# A nanobody against a FixH family protein, mutation by mutation

The target was a FixH family protein from Actinomycetota, possibly a single domain of a longer chain.

Target sequence: MVVSEPDPAYDVELQDIPSTRVIAYRLAVTRNGEPVTGAQVCLSADMTGMSAMGVTDDAVEVDTGIYEVAVRFAMAGPWDGTVLVSEGGAEPIAVPLSFDVSR

Starting nanobody, numbered sequentially rather than by an antibody scheme: QVQLQESGGGLVQAGGSLRLSCAASGTTYGIYVMGWYRQAPGKERELVAGINSDGDTAYADSVKGRFTISRDNAKNTVYLQMNSLKPEDTAVYYCAVVVHDPADGIPVGDYWGQGTQVTVSS

This is the structural model for those sequences.
């Protein structure tokens, strides 16, 4: 029911090259350039122009502001994702993330 | 290690049909995803359709309603039924599979066929 609101102060950087051969990926989450620690972070992504075989995972913080997800990208090509970030149980904000998944 | 044997390509008139097949062999690992990519002259390779081990499917918007992907798990074979073919479907079609270790789901490898030509004449 409640829609996640975008917030331009947040930024997410995917720190690993997405690949069909790799399952663990680090996301650096910042707010106004500062690491966001202790947040609930979730990645969801689908192949661009396709409507199934997407991925979703709740991240684990592995270093200050660095969150790790375990996902298996089904096929190589362009993907569109959304990272949801919630601090202190607040409504999640959505950060769009587009990337190419390699072989 | 993993061998992919593609068949079913060829020349067909617009409005016609073709059925591509790709049989995978040479592995004791699980085949997680099977699918098809295509590459037309002067264009980038694009995903056409995929099917996972649970039977979930995905299709590029340009082929929805015309192409159907299926797999026969007993034969480790993926099929692409291509109906209502258009000249724009002309491309080399590549079979692809993603293989996982069944014990932990960790990707083992990603394998591609040599491609089969599909030519749709007007």
């Amino acid at each position: 029911m409640v829609v996640s609101e975008p917030d331009p102060a947040y930024d997410v950087e995917l720190q690993d090259i997405p690949s069909t051969r790799v399952i663990a990926y680090r996301l650096a989450v910042t707010r106004n350039g500062e690491p966001v620690t202790g947040a609930q972070v979730c990645l969801s992504a689908d192949m661009t122009g396709m409507s199934a075989m997407g991925v979703t995972d709740d991240a684990v913080e592995v270093d200050t502001g660095i969150y790790e997800v375990a996902v298996r990208f089904a096929m190589a090509g362009p993907w569109d994702g959304t990272v949801l970030v919630s601090e202190g149980g607040a409504e999640p904000i959505a950060v769009p993330l587009s990337f190419d998944v390699s072989r | 290690q993993v061998q992919l044997q593609e068949s079913g390509g060829g020349l067909v008139q617009a409005g016609g049909s073709l059925r591509l097949s790709c049989a995978a062999s040479g592995t004791t690992y699980g085949i997680y995803v099977m699918g098809w990519y295509r590459q037309a002259p002067g264009k980038e390779r694009e995903l056409v359709a995929g099917i996972n081990s649970d039977g979930d499917t995905a299709y590029a918007d340009s082929v929805k309603g015309r192409f159907t992907i299926s797999r026969d798990n007993a034969k480790n074979t993926v099929y692409l039924q291509m109906n209502s073919l258009k000249p724009e479907d002309t491309a080399v079609y590549y079979c692809a599979v993603v293989v996982h270790d069944p014990a932990d789901g960790i990707p083992v490898g990603d394998y591609w066929g040599q491609g089969t030509q599909v030519t749709v004449s007007s």

The site lay mostly in loops. It combined the target's Met47, Met50, Met53 and Met75 with small residues such as Ala74 and Ala76 and three arginines, Arg21, Arg72 and Arg103. The nanobody approached it with its framework and three binding loops, CDR1 to CDR3.

All structures and binding effects here came from computation, not measurement. Each variant was compared with the reference, the best design up to that point. Mutated residues always belong to the binder.

## Tyr32 to Lys and Asp110 to Tyr

Tyr32 in CDR1 grazed the target's Arg72, while Asp110 in CDR3 formed a salt bridge with its Arg103. With both mutations, predicted affinity fell, and the starting design remained the reference. No reliable pose emerged. Placing a positive charge near one arginine and removing a negative charge from another could each have hurt.

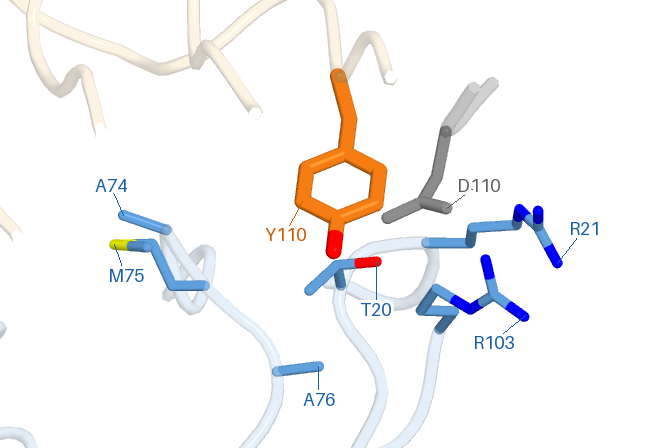
Asp110 to Tyr near the target's Thr20, Ala76 and Arg103, with the old side chain gray, the new one orange and target residues blue. Here and below, any dashes link polar atoms that lie close in one sampled model; some don't hold up in repeat predictions, and the text doesn't count them.

## Tyr32 to Lys and Ile51 to Phe

The same lysine was paired with a mutation at Ile51, a CDR2 residue that brushed the target's Met53. This yielded a looser predicted binder, which was dropped. Its placement was uncertain. Lysine featured in both variants so far, but was never tested alone.

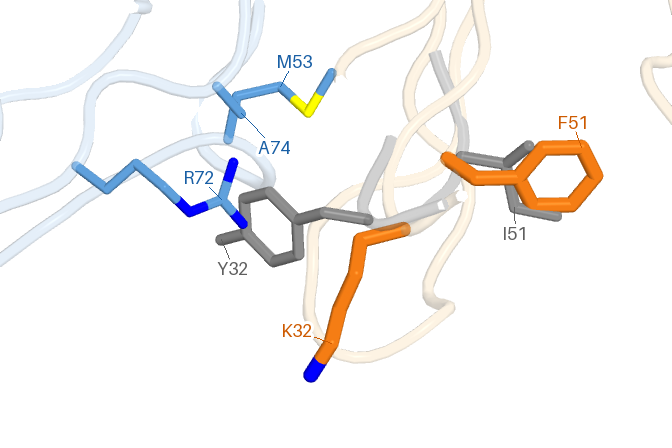
Ile51 to Phe and Tyr32 to Lys, with the target's Met53, Arg72 and Ala74.

## Gly35 to Asp, Ile51 to Phe and Gly105 to Pro

Gly35 in CDR1 lay at the edge of the target's Met75, Ile51 skimmed its Met53, and the backbone of Gly105 in CDR3 hydrogen-bonded to its Arg72. As modeled, the trio impaired binding and was set aside. The complex was poorly defined. A charge beside methionine, extra bulk or a stiffened loop could each have contributed.

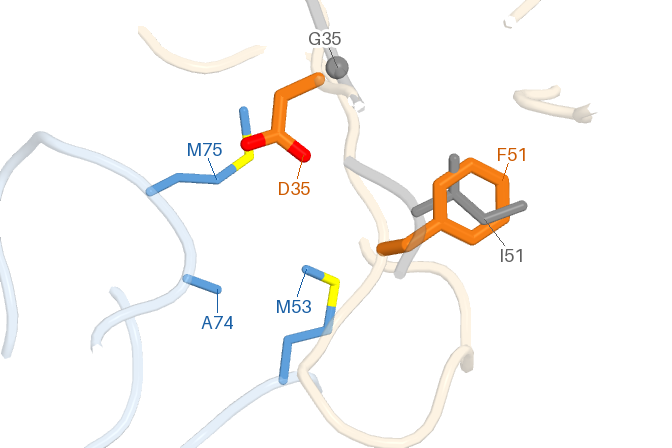
Gly35 to Asp and Ile51 to Phe, overlaid on the earlier pose beside the target's Met53, Ala74 and Met75.

## Asp110 to Gln

This mutation alone neutralized the salt-bridge partner of the target's Arg103. Predicted affinity dropped, and the reference stood. With no dependable pose to inspect, the simplest inference was that the starting interface relied on that charge pair.

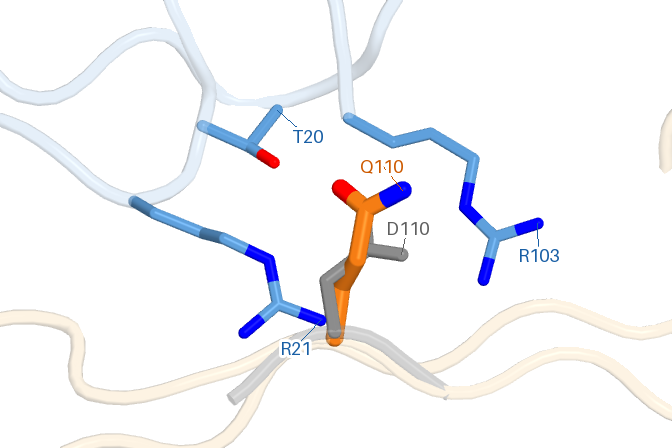
Asp110 to Gln, overlaid on the earlier pose with the target's Thr20, Arg21 and Arg103.

## Gly50 to Ala

Gly50 in CDR2 made only glancing contact with the target's Met53 and Met75. Alanine gave a tighter predicted binder and became the reference. Its methyl group rested against Met53, probably filling a small hydrophobic gap. The binder's Asp61 also gained a backbone-to-backbone hydrogen bond with the target's Gly49.

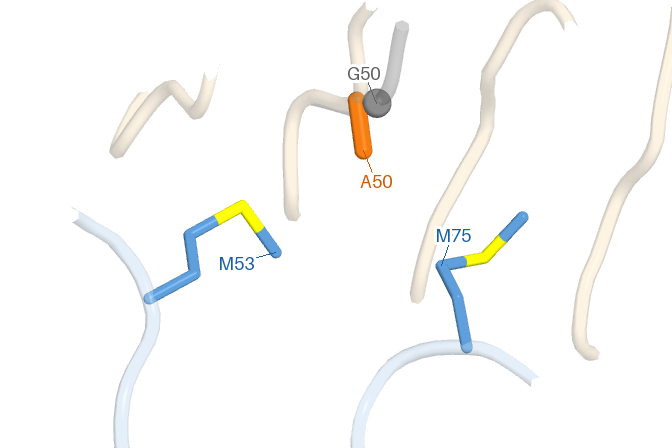
Gly50 to Ala beside the target's Met53 and Met75.

## Asn52 to Phe

Asn52 in CDR2 lay against the target's Met53. Phenylalanine appeared to enhance binding in the model and was carried forward. The ring reached both Met53 and Ala74, a nonpolar surface that likely suited it better than an amide. The binder's Tyr32 also settled against Ala74, and its Asp110 gained a hydrogen bond to the target's Thr20.

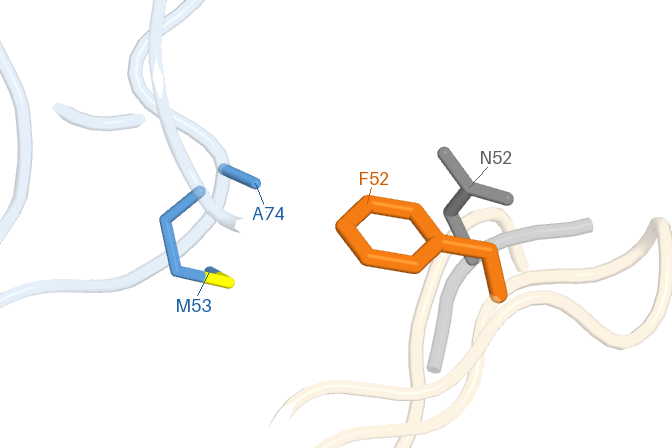
Asn52 to Phe with the target's Met53 and Ala74.

## Gly105 to Arg and Asp110 to Met

Gly105 still bonded through its backbone to the target's Arg72, while Asp110 hydrogen-bonded to the target's Thr20 and Arg103. Predicted affinity fell sharply with this pair, so neither mutation was kept. No convincing pose was found. Arginine may have been repelled by the positive site, and methionine lacked aspartate's polar side chain.

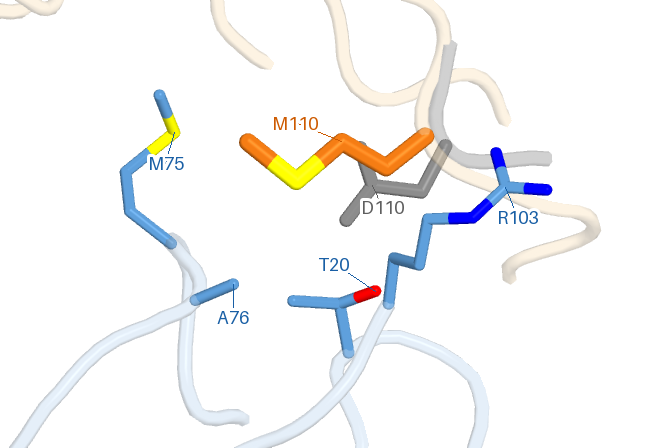
Asp110 to Met among the target's Thr20, Met75, Ala76 and Arg103.

## Tyr59 to Thr and Asp110 to Gln

Tyr59 in CDR2 lightly touched the target's Gly49 and Met50, and Asp110 retained its bonds to Thr20 and Arg103. Together, the mutations yielded a tighter predicted binder, the new reference.

Thr59 only skimmed Met50. Gln110 leaned on Arg103, bonded through its backbone to Thr20 and reached the backbone of the target's Ala76 with another hydrogen bond. The binder's Val98 gained contact with the target's Met75, while Gly105 lost its bond to Arg72.

Glutamine had lowered predicted affinity in the starting design, so context evidently mattered. The intervening CDR2 mutations may have made the charge dispensable, although Thr59 could also have supplied the gain.

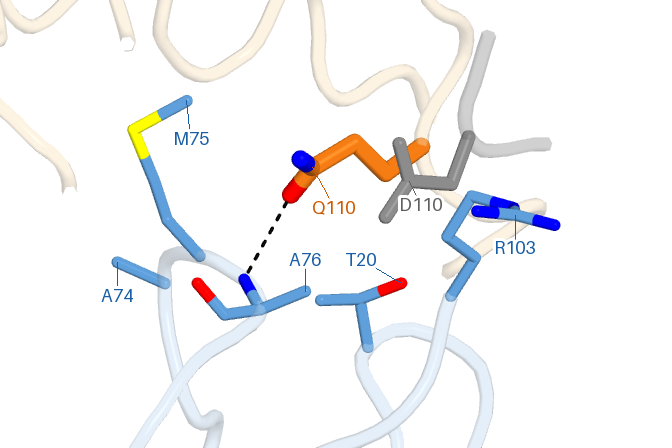
Asp110 to Gln with the target's Thr20, Ala76 and Arg103.

## Ala50 to Leu

Ala50 sat against the target's Met53. Leucine appeared to impair modeled binding severely, and alanine stayed. The variant could not be placed reliably. Since alanine had outperformed glycine too, the space probably held a methyl group but little more.

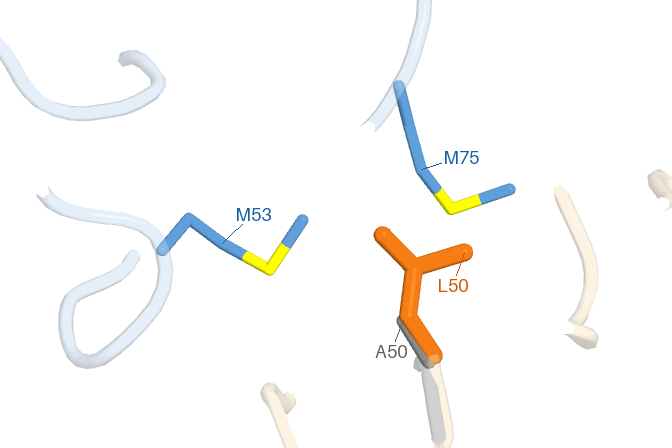
Ala50 to Leu, overlaid on the earlier pose near the target's Met53 and Met75.

## Asp104 to Thr

Asp104 in CDR3 had no persistent contact with the target. With threonine, predicted affinity held about steady, and the reference was unchanged. Threonine found no partner either, consistent with a position outside the interface. The binder's Val108 lost a backbone hydrogen bond to the target's Arg21 without evident cost.

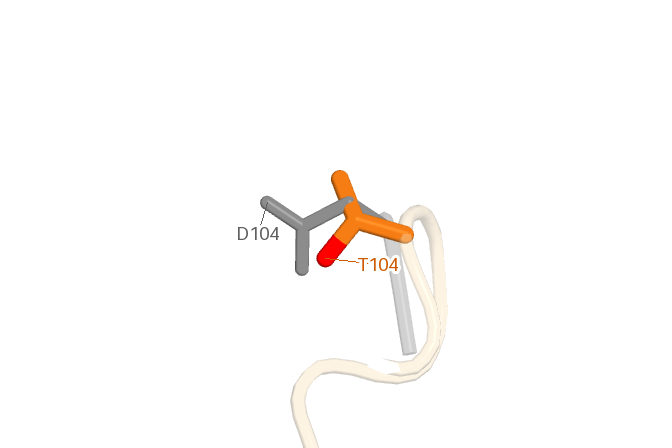
Asp104 to Thr, with no target residue near enough to draw.

## Met34 to Trp and His100 to Asp

Met34 in CDR1 grazed the target's Met75, and His100 in CDR3 lay against and hydrogen-bonded to its Arg72. The pair produced a tighter predicted binder and was adopted. Trp34 remained marginal to the interface, whereas Asp100 formed a salt bridge with Arg72. That charge pair was a plausible explanation, though this variant could not separate the two mutations.

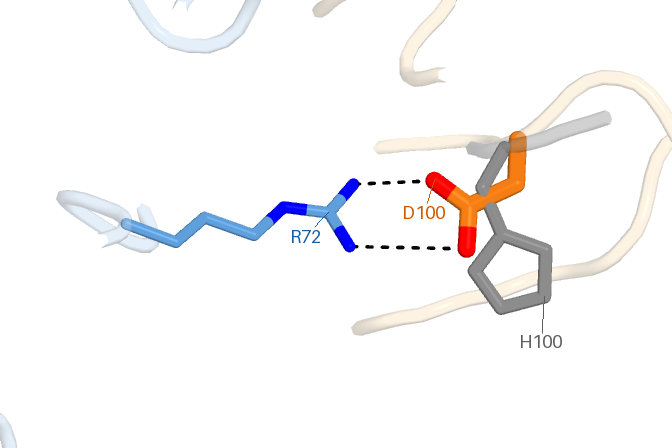
His100 to Asp beside the target's Arg72.

## Ala58 to Tyr and Pro107 to Trp

Ala58 in CDR2 contacted the target's Ala52 and Met53, while Pro107 in CDR3 nestled against its Arg21, Ile23 and Arg72. These mutations greatly impaired modeled binding and were discarded. The pose became uncertain. Either large ring might have crowded a surface that a compact residue already fitted.

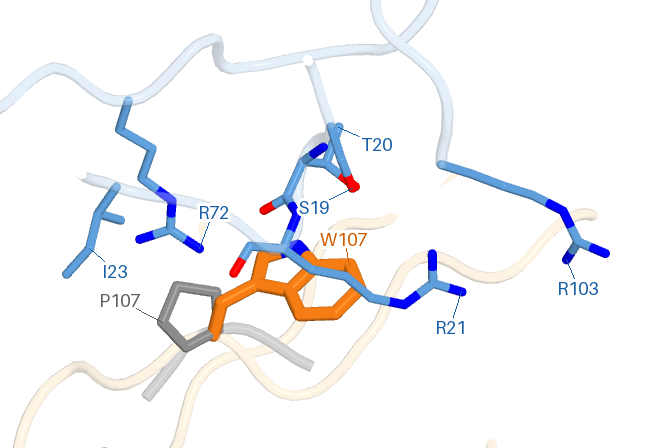
Pro107 to Trp, overlaid on the earlier pose near the target's Arg21, Ile23 and Arg72.

## Phe52 to Ser and Ala96 to Val

Phe52 covered the target's Met53 and Ala74, and Ala96, at the base of CDR3, brushed its Met75. Predicted affinity fell steeply, leaving the reference in place. No trustworthy arrangement emerged. Losing the ring was a likely cause, given its earlier benefit, but crowding by valine could not be excluded.

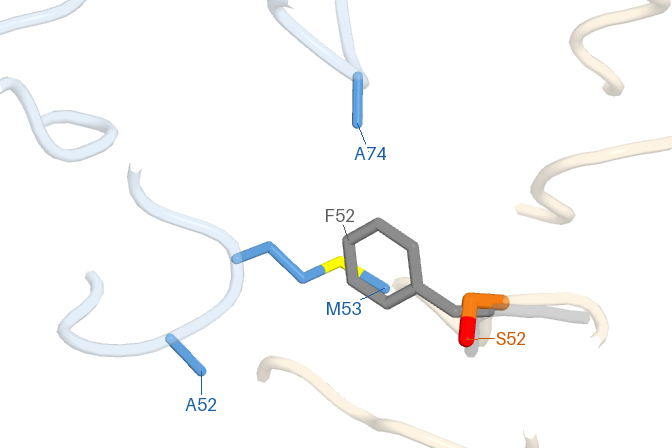
Phe52 to Ser with the target's Ala52, Met53 and Ala74.

## Asp56 to Ser, Thr57 to Ala and Asp104 to Thr

Neither aspartate touched the target consistently, and Thr57 in CDR2 only grazed its Ala52. The combination gave a tighter predicted binder and became the reference. Contacts were essentially unchanged and did not explain the gain. Thr104 alone had earlier made little difference, which tentatively pointed to the CDR2 pair.

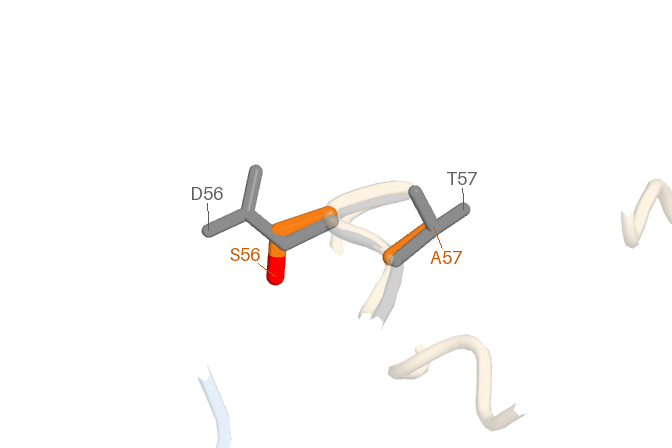
Thr57 to Ala and Asp56 to Ser, with no target residue within drawing range.

## Asp100 to Ala

Asp100 held the salt bridge to the target's Arg72. Alanine appeared to impair modeled binding, so aspartate was retained. Ala100 made no lasting contact, and although Gly105 regained its backbone bond to Arg72, this did not compensate. This single mutation supported a real role for the charge pair in the predicted interface.

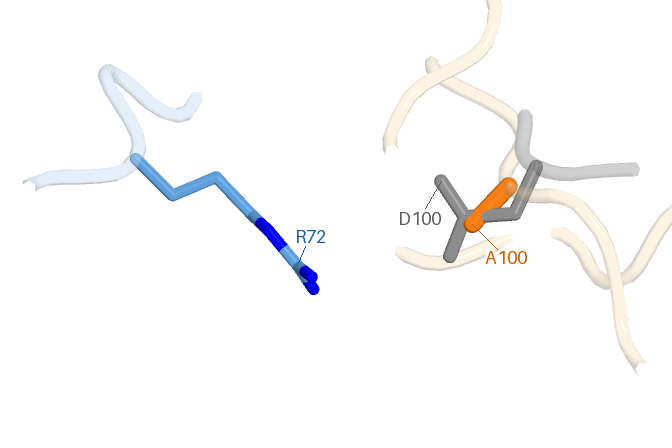
Asp100 to Ala near the target's Arg72.

## Pro107 to Ala

Pro107 rested against the target's Arg21, Ile23 and Arg72. With alanine, predicted affinity declined, and proline stayed. Ala107 reached only Arg21, and a new contact between the binder's Gln110 and the target's Thr20 did not offset the loss. Proline probably offered both broader contact and a steadier loop.

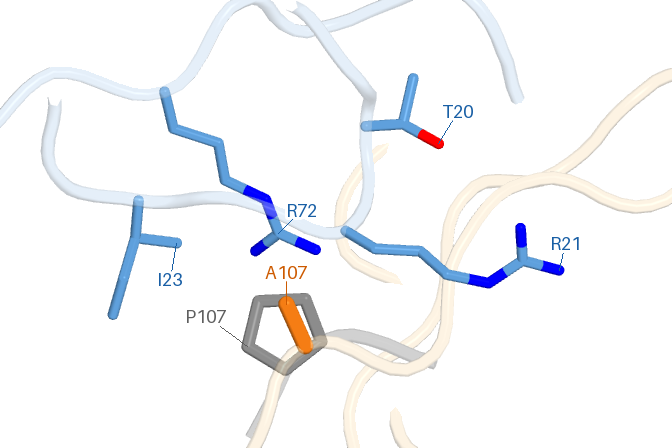
Pro107 to Ala with the target's Thr20, Arg21, Ile23 and Arg72.

## The final design

The best design was the variant that introduced Ser56, Ala57 and Thr104, on top of Trp34, Ala50, Phe52, Thr59, Asp100 and Gln110. Its predicted binding was far better than that of the starting nanobody, and its interface was modeled with confidence.

Final sequence: QVQLQESGGGLVQAGGSLRLSCAASGTTYGIYVWGWYRQAPGKERELVAAIFSDGSAATADSVKGRFTISRDNAKNTVYLQMNSLKPEDTAVYYCAVVVDDPATGIPVGQYWGQGTQVTVSS

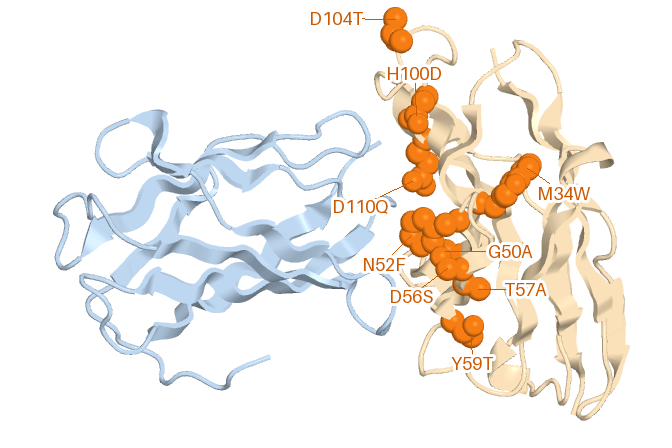
The final complex, with the target pale blue, the binder pale orange and side chains that differ from the start as orange spheres.

## What this target wants from a binder

The predictions favored well-fitted nonpolar side chains over the target's methionine-rich patch: alanine at binder position 50 against Met53, and phenylalanine at 52 across Met53 and Ala74. The binder's Val33, Tyr37, Leu47 and Val98 covered the target's Met75, though none was tested by mutation.

Around the target's arginines, they favored aspartate at binder position 100 for Arg72, and proline at 107 against Arg21, Ile23 and Arg72. Position 110 suited a hydrogen-bonding side chain near Arg103: aspartate at first, with glutamine succeeding only alongside other mutations.

They disfavored leucine at 50 and alanine at 100 or 107. Added positive charge near Arg72, large rings at 51, 58 or 107, and tyrosine or methionine at 110 also looked best avoided, though each was tested only in combination.